Interviewer: The target is the sulfur reduction protein DsrE from Pseudomonadota: MRLGIVITDEAFAAHASGLLDAAIARGWKVQCFLTDTGVNLLADAGFLERARAHPDTVTVCEHSVEHHAAGRFGREGLAGPVVFGGQYQNAQLAHLCDQVLVF

The starting design is a 64-residue minibinder: QHFDFEKGTIIVRLDGDDAYVYSKNGVRKVKKSKADKFIKNIKKFIEQGGDIAKISDINIDDVN

Modelled complex:
Amino acid sequence: MRLGIVITDEAFAAHASGLLDAAIARGWKVQCFLTDTGVNLLADAGFLERARAHPDTVTVCEHSVEHHAAGRFGREGLAGPVVFGGQYQNAQLAHLCDQVLVF
Amino acid sequence: QHFDFEKGTIIVRLDGDDAYVYSKNGVRKVKKSKADKFIKNIKKFIEQGGDIAKISDINIDDVN
């Protein structure tokens, strides 16, 4: 019922977007978590548009934004489309989702 | 490891031109191009009406 998508590497940006689109088009409940360099998907206008269209679907690791994208994304500018969290939210995804893909 | 592969987790990690695919069937080292095709195959499975419960049954060995 629930698909978890964890993006740890920005090299997978296109794949992450495609998988998110496919799952949403199927009407699945999707939880997406961005961590490490995966937080740089927030620089992709297309990905942000997807997050805006589906509120509370995308969570981003606060520590990873501080370490990999400091000054690049303001929390105020992203508060609407994404949820800021940490490893606790990632652990909840792993526990609650029926299938998890990690990239 | 924080993930339980018995519960349907698939992990793909890049290492230069190689990728490591972790699943319930163990670890497979493949070229990045094959990992890209594997991920596209997962996407096609979803698009073609695949059952969410069967995503973990998608095997890197079915890619070519």
């Amino acid at each position: 019922m629930r698909l978890g998508i964890v993006i740890t590497d920005e090299a997978f940006a296109a794949h992450a977007s495609g998988l998110l689109d496919a799952a949403i088009a199927r009407g699945w409940k999707v939880q997406c978590f961005l961590t490490d360099t995966g937080v740089n998907l927030l620089a992709d206008a297309g990905f942000l548009e997807r997050a805006r269209a589906h509120p509370d679907t995308v969570t981003v690791c606060e520590h990873s934004v501080e370490h990999h994208a400091a000054g690049r994304f303001g929390r105020e500018g992203l508060a609407g489309p994404v949820v800021f969290g940490g490893q606790y939210q990632n652990a909840q995804l792993a526990h609650l989702c029926d299938q998890v893909l990690v990239f | 490891q924080h993930f339980d592969f018995e519960k349907g987790t698939i992990i793909v990690r890049l290492d230069g031109d190689d990728a490591y695919v972790y699943s319930k069937n163990g670890v497979r080292k493949v070229k990045k191009s094959k990992a890209d095709k594997f991920i596209k195959n997962i996407k096609k499975f979803i698009e073609q009406g695949g059952d969410i419960a069967k995503i973990s049954d998608i095997n890197i060995d079915d890619v070519n």

All structures and shifts in binding here are computed rather than measured.

Assume I10L is introduced into the binder. Is binding predicted to drop?

Designer: No, it's predicted to stay level, so I10 stays. Either residue in this first-strand position forms backbone hydrogen bonds with target V100 and V102 and rests against L101. Backbone pairing probably tolerates so similar a side chain.

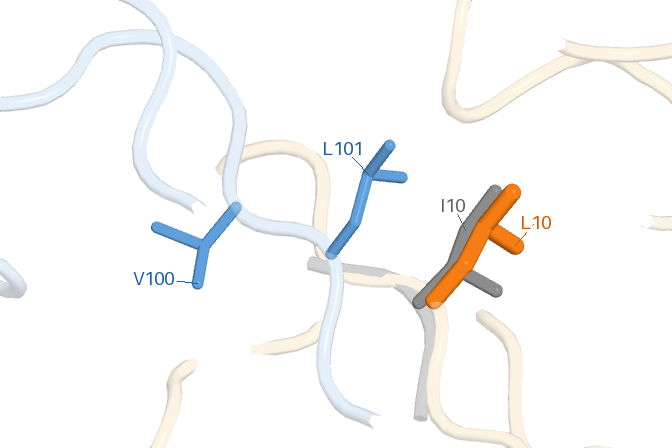
I10L beside target V100 and L101, with the old side chain gray, the new one orange and target residues blue. Here and below, any dashes link polar atoms that lie close in one sampled model; the discussion ignores those that don't recur across predictions.

Interviewer: Is it true, as my colleague thinks, that the G8Q and I39W mutant binds more poorly than the baseline?

Designer: Yes, the prediction agrees, and neither change is kept. In a binder loop, Q8 loses glycine's backbone hydrogen bond to target V100. In the first helix, W39 keeps target H15, L19 and F103 and bonds to H15's backbone, but loses F12. Either change could be responsible.

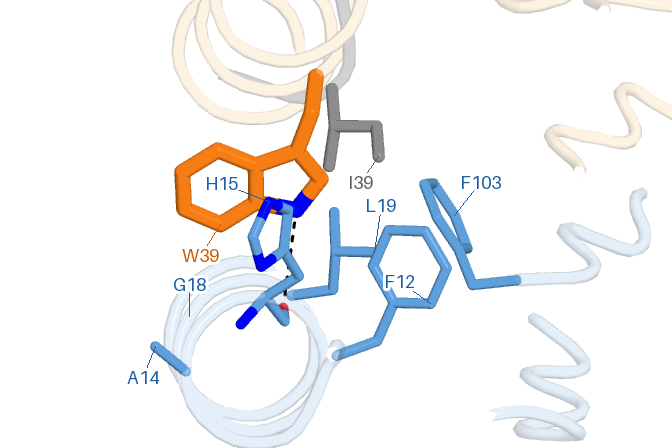
I39W among target F12, H15, L19 and F103.

Interviewer: State whether T9I with A53S is favourable or unfavourable for binding.

Designer: Neither; it looks neutral in the model, and the baseline stands. Binder loop residue 9 lies against target V100 either way. In the second helix, S53 trades alanine's glancing touch on target Q99 for contact with M1.

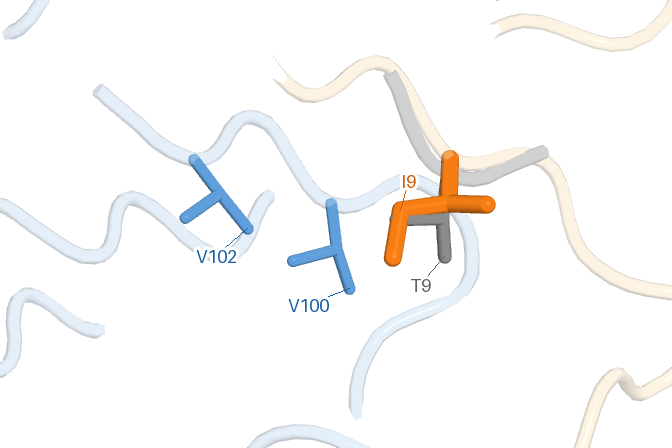
T9I beside target V100 and V102.

Interviewer: Can you tell me how binding shifts, if at all, with L14V and I55R?

Designer: It's predicted to shift downward, so both are dropped. On the binder's strand, V14 keeps target F12 and adds D9 and A11. But R55, in the second helix, gives up isoleucine's contacts with target W28 and Q99. A charged side chain may suit that aromatic surface poorly, though the pair doesn't isolate it.

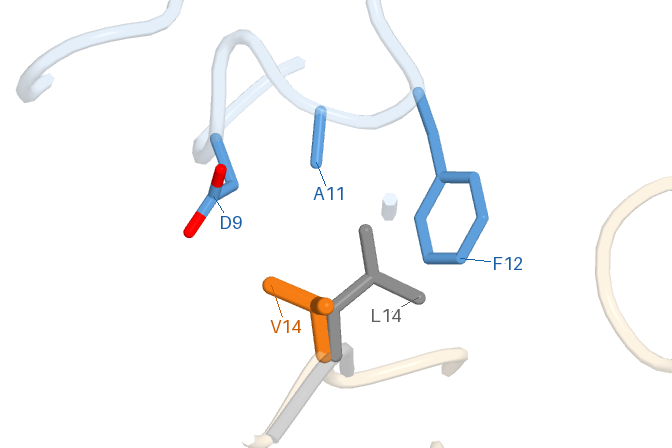
L14V near target D9, A11 and F12.

Interviewer: Does the F3Y and L14I mutant hold the target more tightly?

Designer: Seemingly yes, by prediction, and it becomes the baseline. Binder Y3, in a loop, keeps the ring's contacts with target A94, V100 and V102 and adds a hydrogen bond to N90. Binder I14 meets target F12 as leucine does. Tyrosine's hydroxyl is a plausible cause, but the changes arrive together.

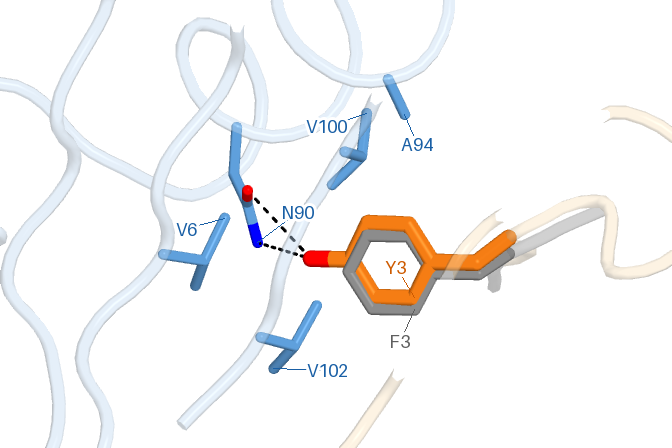
F3Y among target N90, A94, V100 and V102.

Interviewer: Suppose T9I is now introduced alone. Is binding predicted to drop?

Designer: Yes, it's predicted to drop, so T9 stays. Binder I9 touches target V102 as well as V100, but binder Y3 loses its bond to target N90. T9I looks neutral alongside A53S in the starting design, so its effect may depend on the surrounding sequence.

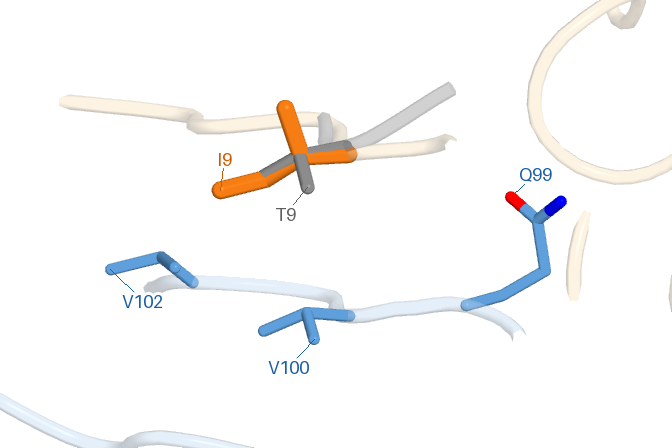
T9I near target Q99, V100 and V102.

Interviewer: My colleague thinks K43I with G50I binds more poorly than the baseline. What's your opinion?

Designer: The model sides with your colleague, and both are discarded. Binder residue 43, in the first helix, still meets target G18 and L19. In the following loop, I50 loses glycine's backbone hydrogen bond to target R26, and binder I46 loses its own. A branched residue may resist a turn that glycine allows.

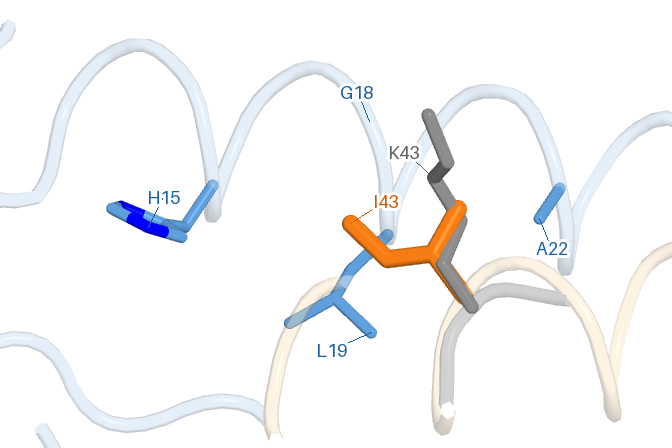
K43I beside target G18 and L19.

Interviewer: Is Y3F with I39R favourable or unfavourable?

Designer: Strongly unfavourable in the prediction, so neither is kept. Without the hydroxyl, binder F3 loses the bond to target N90. Binder R39 keeps target F12 and F103 but loses H15, which also loses its hydrogen bond with binder D36. Placing charge among aromatic rings may be costly, although both changes could contribute.

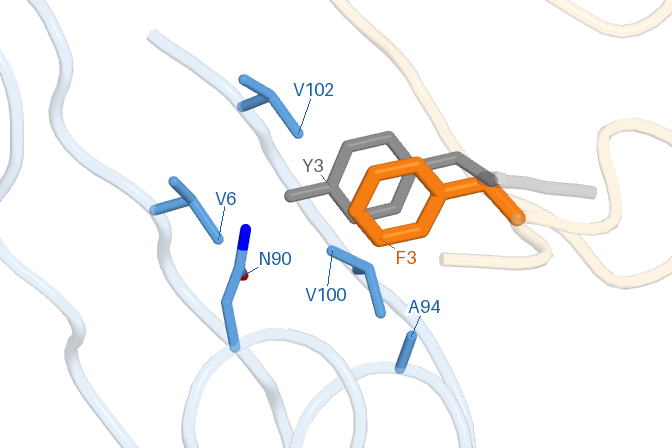
Y3F among target N90, A94, V100 and V102.

Interviewer: How does binding shift, if at all, with T9K and G50D?

Designer: Computed binding shifts downward, and the baseline stays. Binder K9 still touches target V100, but binder Y3 loses target N90, A94 and V100. Binder D50 only grazes target R26, which bonds to binder G49's backbone instead. Disturbance of either loop could explain it.

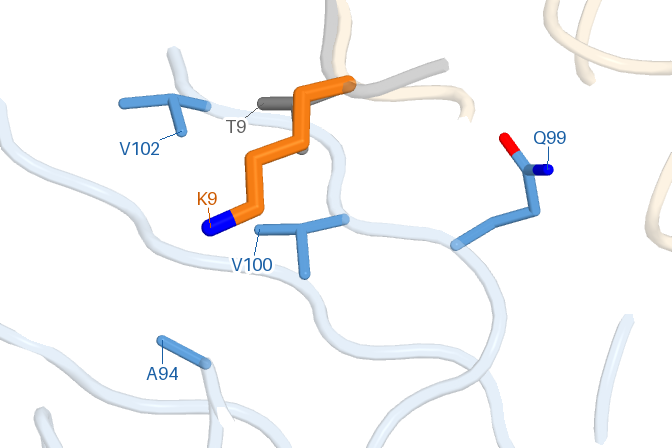
T9K near target A94, Q99, V100 and V102.

Interviewer: Does K43I alone give a tighter hold?

Designer: Seemingly not; the predicted grip stays similar, and K43 remains. Either side chain offers hydrocarbon to target G18 and L19. This points to G50I as the likely liability in their earlier pairing.

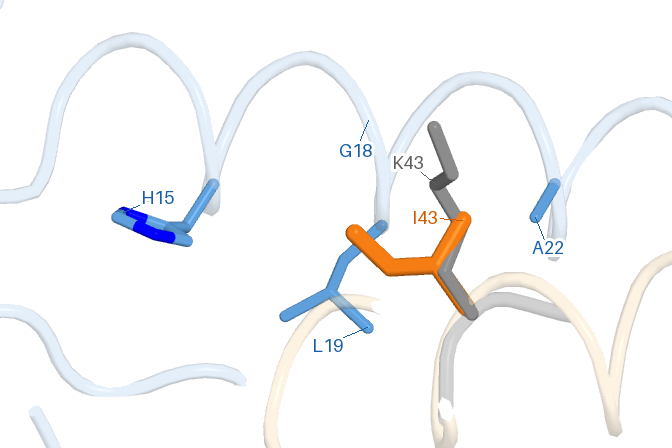
K43I near target H15, G18, L19 and A22.

Interviewer: Assume E6S is introduced. Is binding expected to fall?

Designer: No, it's expected to stay level, and E6 is retained. Neither glutamate nor serine in this binder loop makes lasting contact with the target.

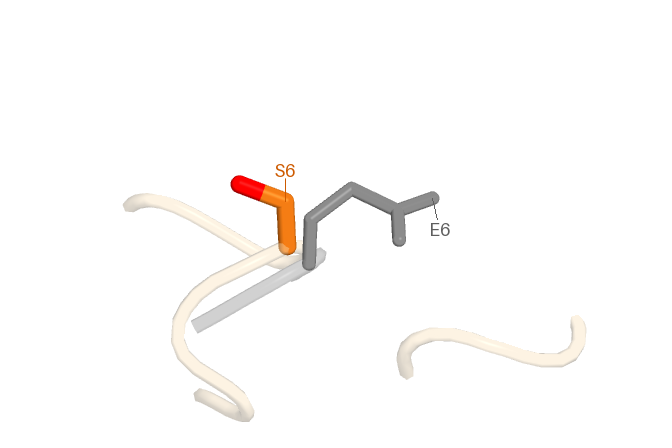
E6S, with no target residue close enough to be drawn.

Interviewer: Is my colleague right that I14L with D51E binds more poorly than the baseline?

Designer: No, it's predicted to bind more strongly, and both changes carry forward. Binder residue 14 returns to leucine and still meets target F12, while loop residue 51 has no settled target contact as either acid. The contacts don't explain the gain.

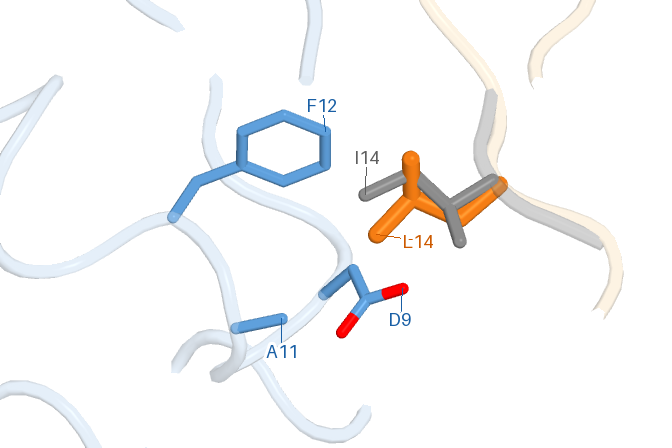
I14L near target D9, A11 and F12.

Interviewer: State whether K40R with G50I is favourable or unfavourable.

Designer: Unfavourable, as modelled, so both are left out. In the binder's first helix, R40 only brushes target H15, where lysine rests against it. The backbone bonds from binder residues 46 and 50 to target R26 vanish again, adding to the case for glycine.

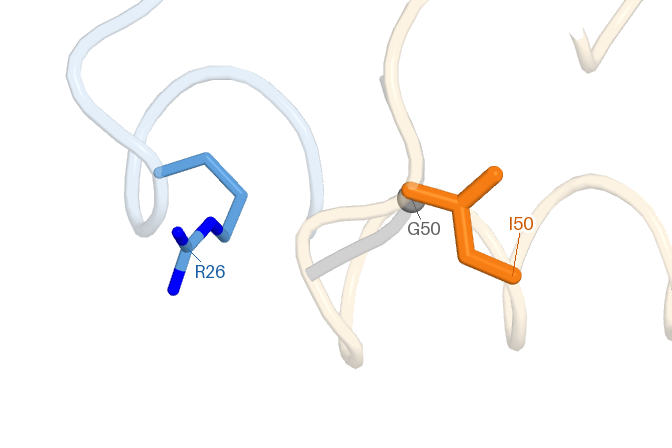
G50I beside target R26.

Interviewer: Could you tell me whether binding shifts with K7D and K40E?

Designer: It doesn't shift in the prediction, so the baseline holds. Binder loop residue 7 has no stable target contact either way, and E40 largely lets go of target H15. That contact therefore seems dispensable, which again casts suspicion on G50I in the previous mutant.

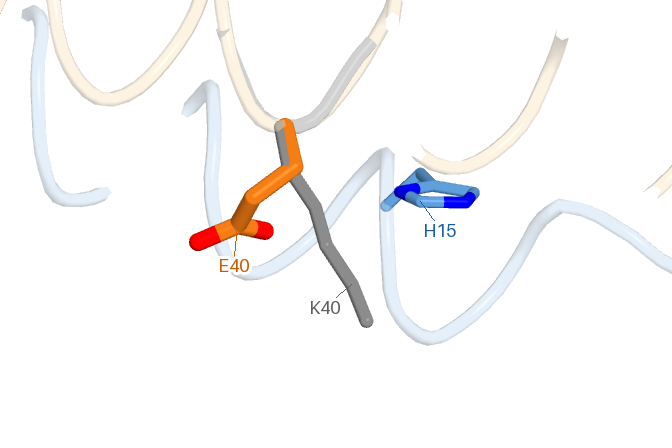
K40E beside target H15.

Interviewer: Does the K32R mutant hold on more tightly?

Designer: Seemingly not; its modelled grip is similar, and K32 stays. This lysine in the binder's first helix makes no persistent target contact, and arginine keeps the charge while just skimming target A11.

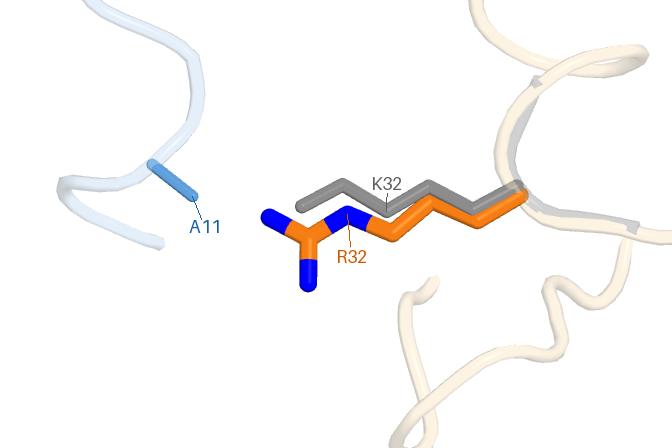
K32R near target A11.

Interviewer: Assume L14Y is introduced. Is binding predicted to drop?

Designer: No, it's predicted to rise, and the change is kept. Binder Y14 retains target F12 and adds A11, while binder D36 now also presses against target H15. The broad ring probably covers this patch better than leucine.

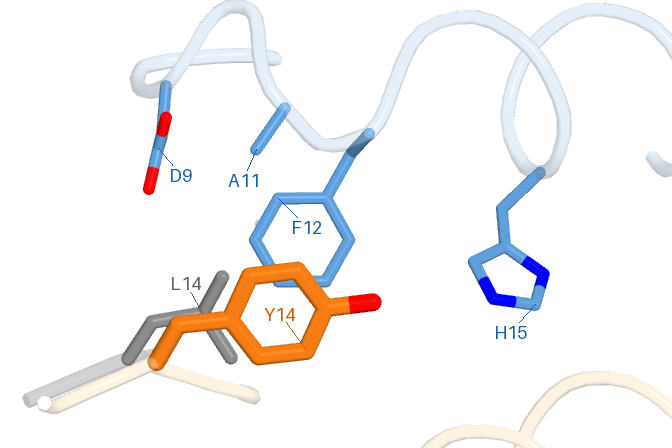
L14Y among target D9, A11, F12 and H15.

Interviewer: Which design is best overall?

Designer: The one carrying F3Y, L14Y and D51E, predicted to bind far better than the start, with a confidently modelled interface: QHYDFEKGTIIVRYDGDDAYVYSKNGVRKVKKSKADKFIKNIKKFIEQGGEIAKISDINIDDVN

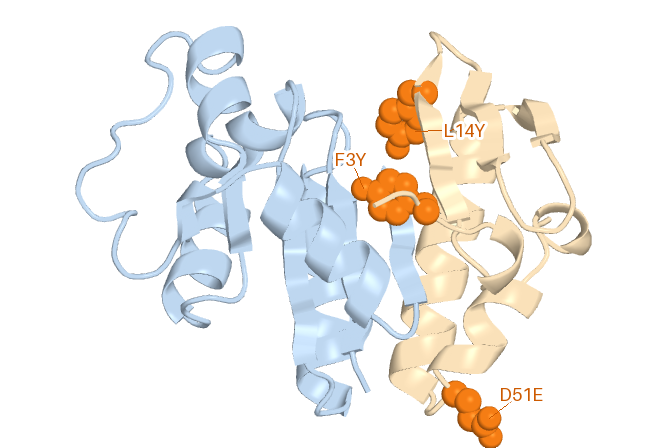
The final complex, with the target pale blue, the binder pale orange and side chains that differ from the start as orange spheres.

Interviewer: What does this target want from a binder?

Designer: The predictions favour a strand whose I10 and V12 pair backbone to backbone with the target stretch from V100 to V102, flanked by hydrophobic side chains. Binder I39 meets target F12, H15 and F103, and binder I46, I52 and I55 gather around target W28. They also favour tyrosine at binder position 3, reaching target N90, and at 14, covering target A11 and F12, though only the latter is isolated by a single change. Glycine seems to suit binder position 50, where the backbone bonds to target R26.

They argue against arginine or tryptophan at binder position 39, arginine at 55, and replacing G8 or G50, all on evidence from paired changes. With Y3 present, they favour keeping T9, since both replacements coincide with losing the bond to target N90.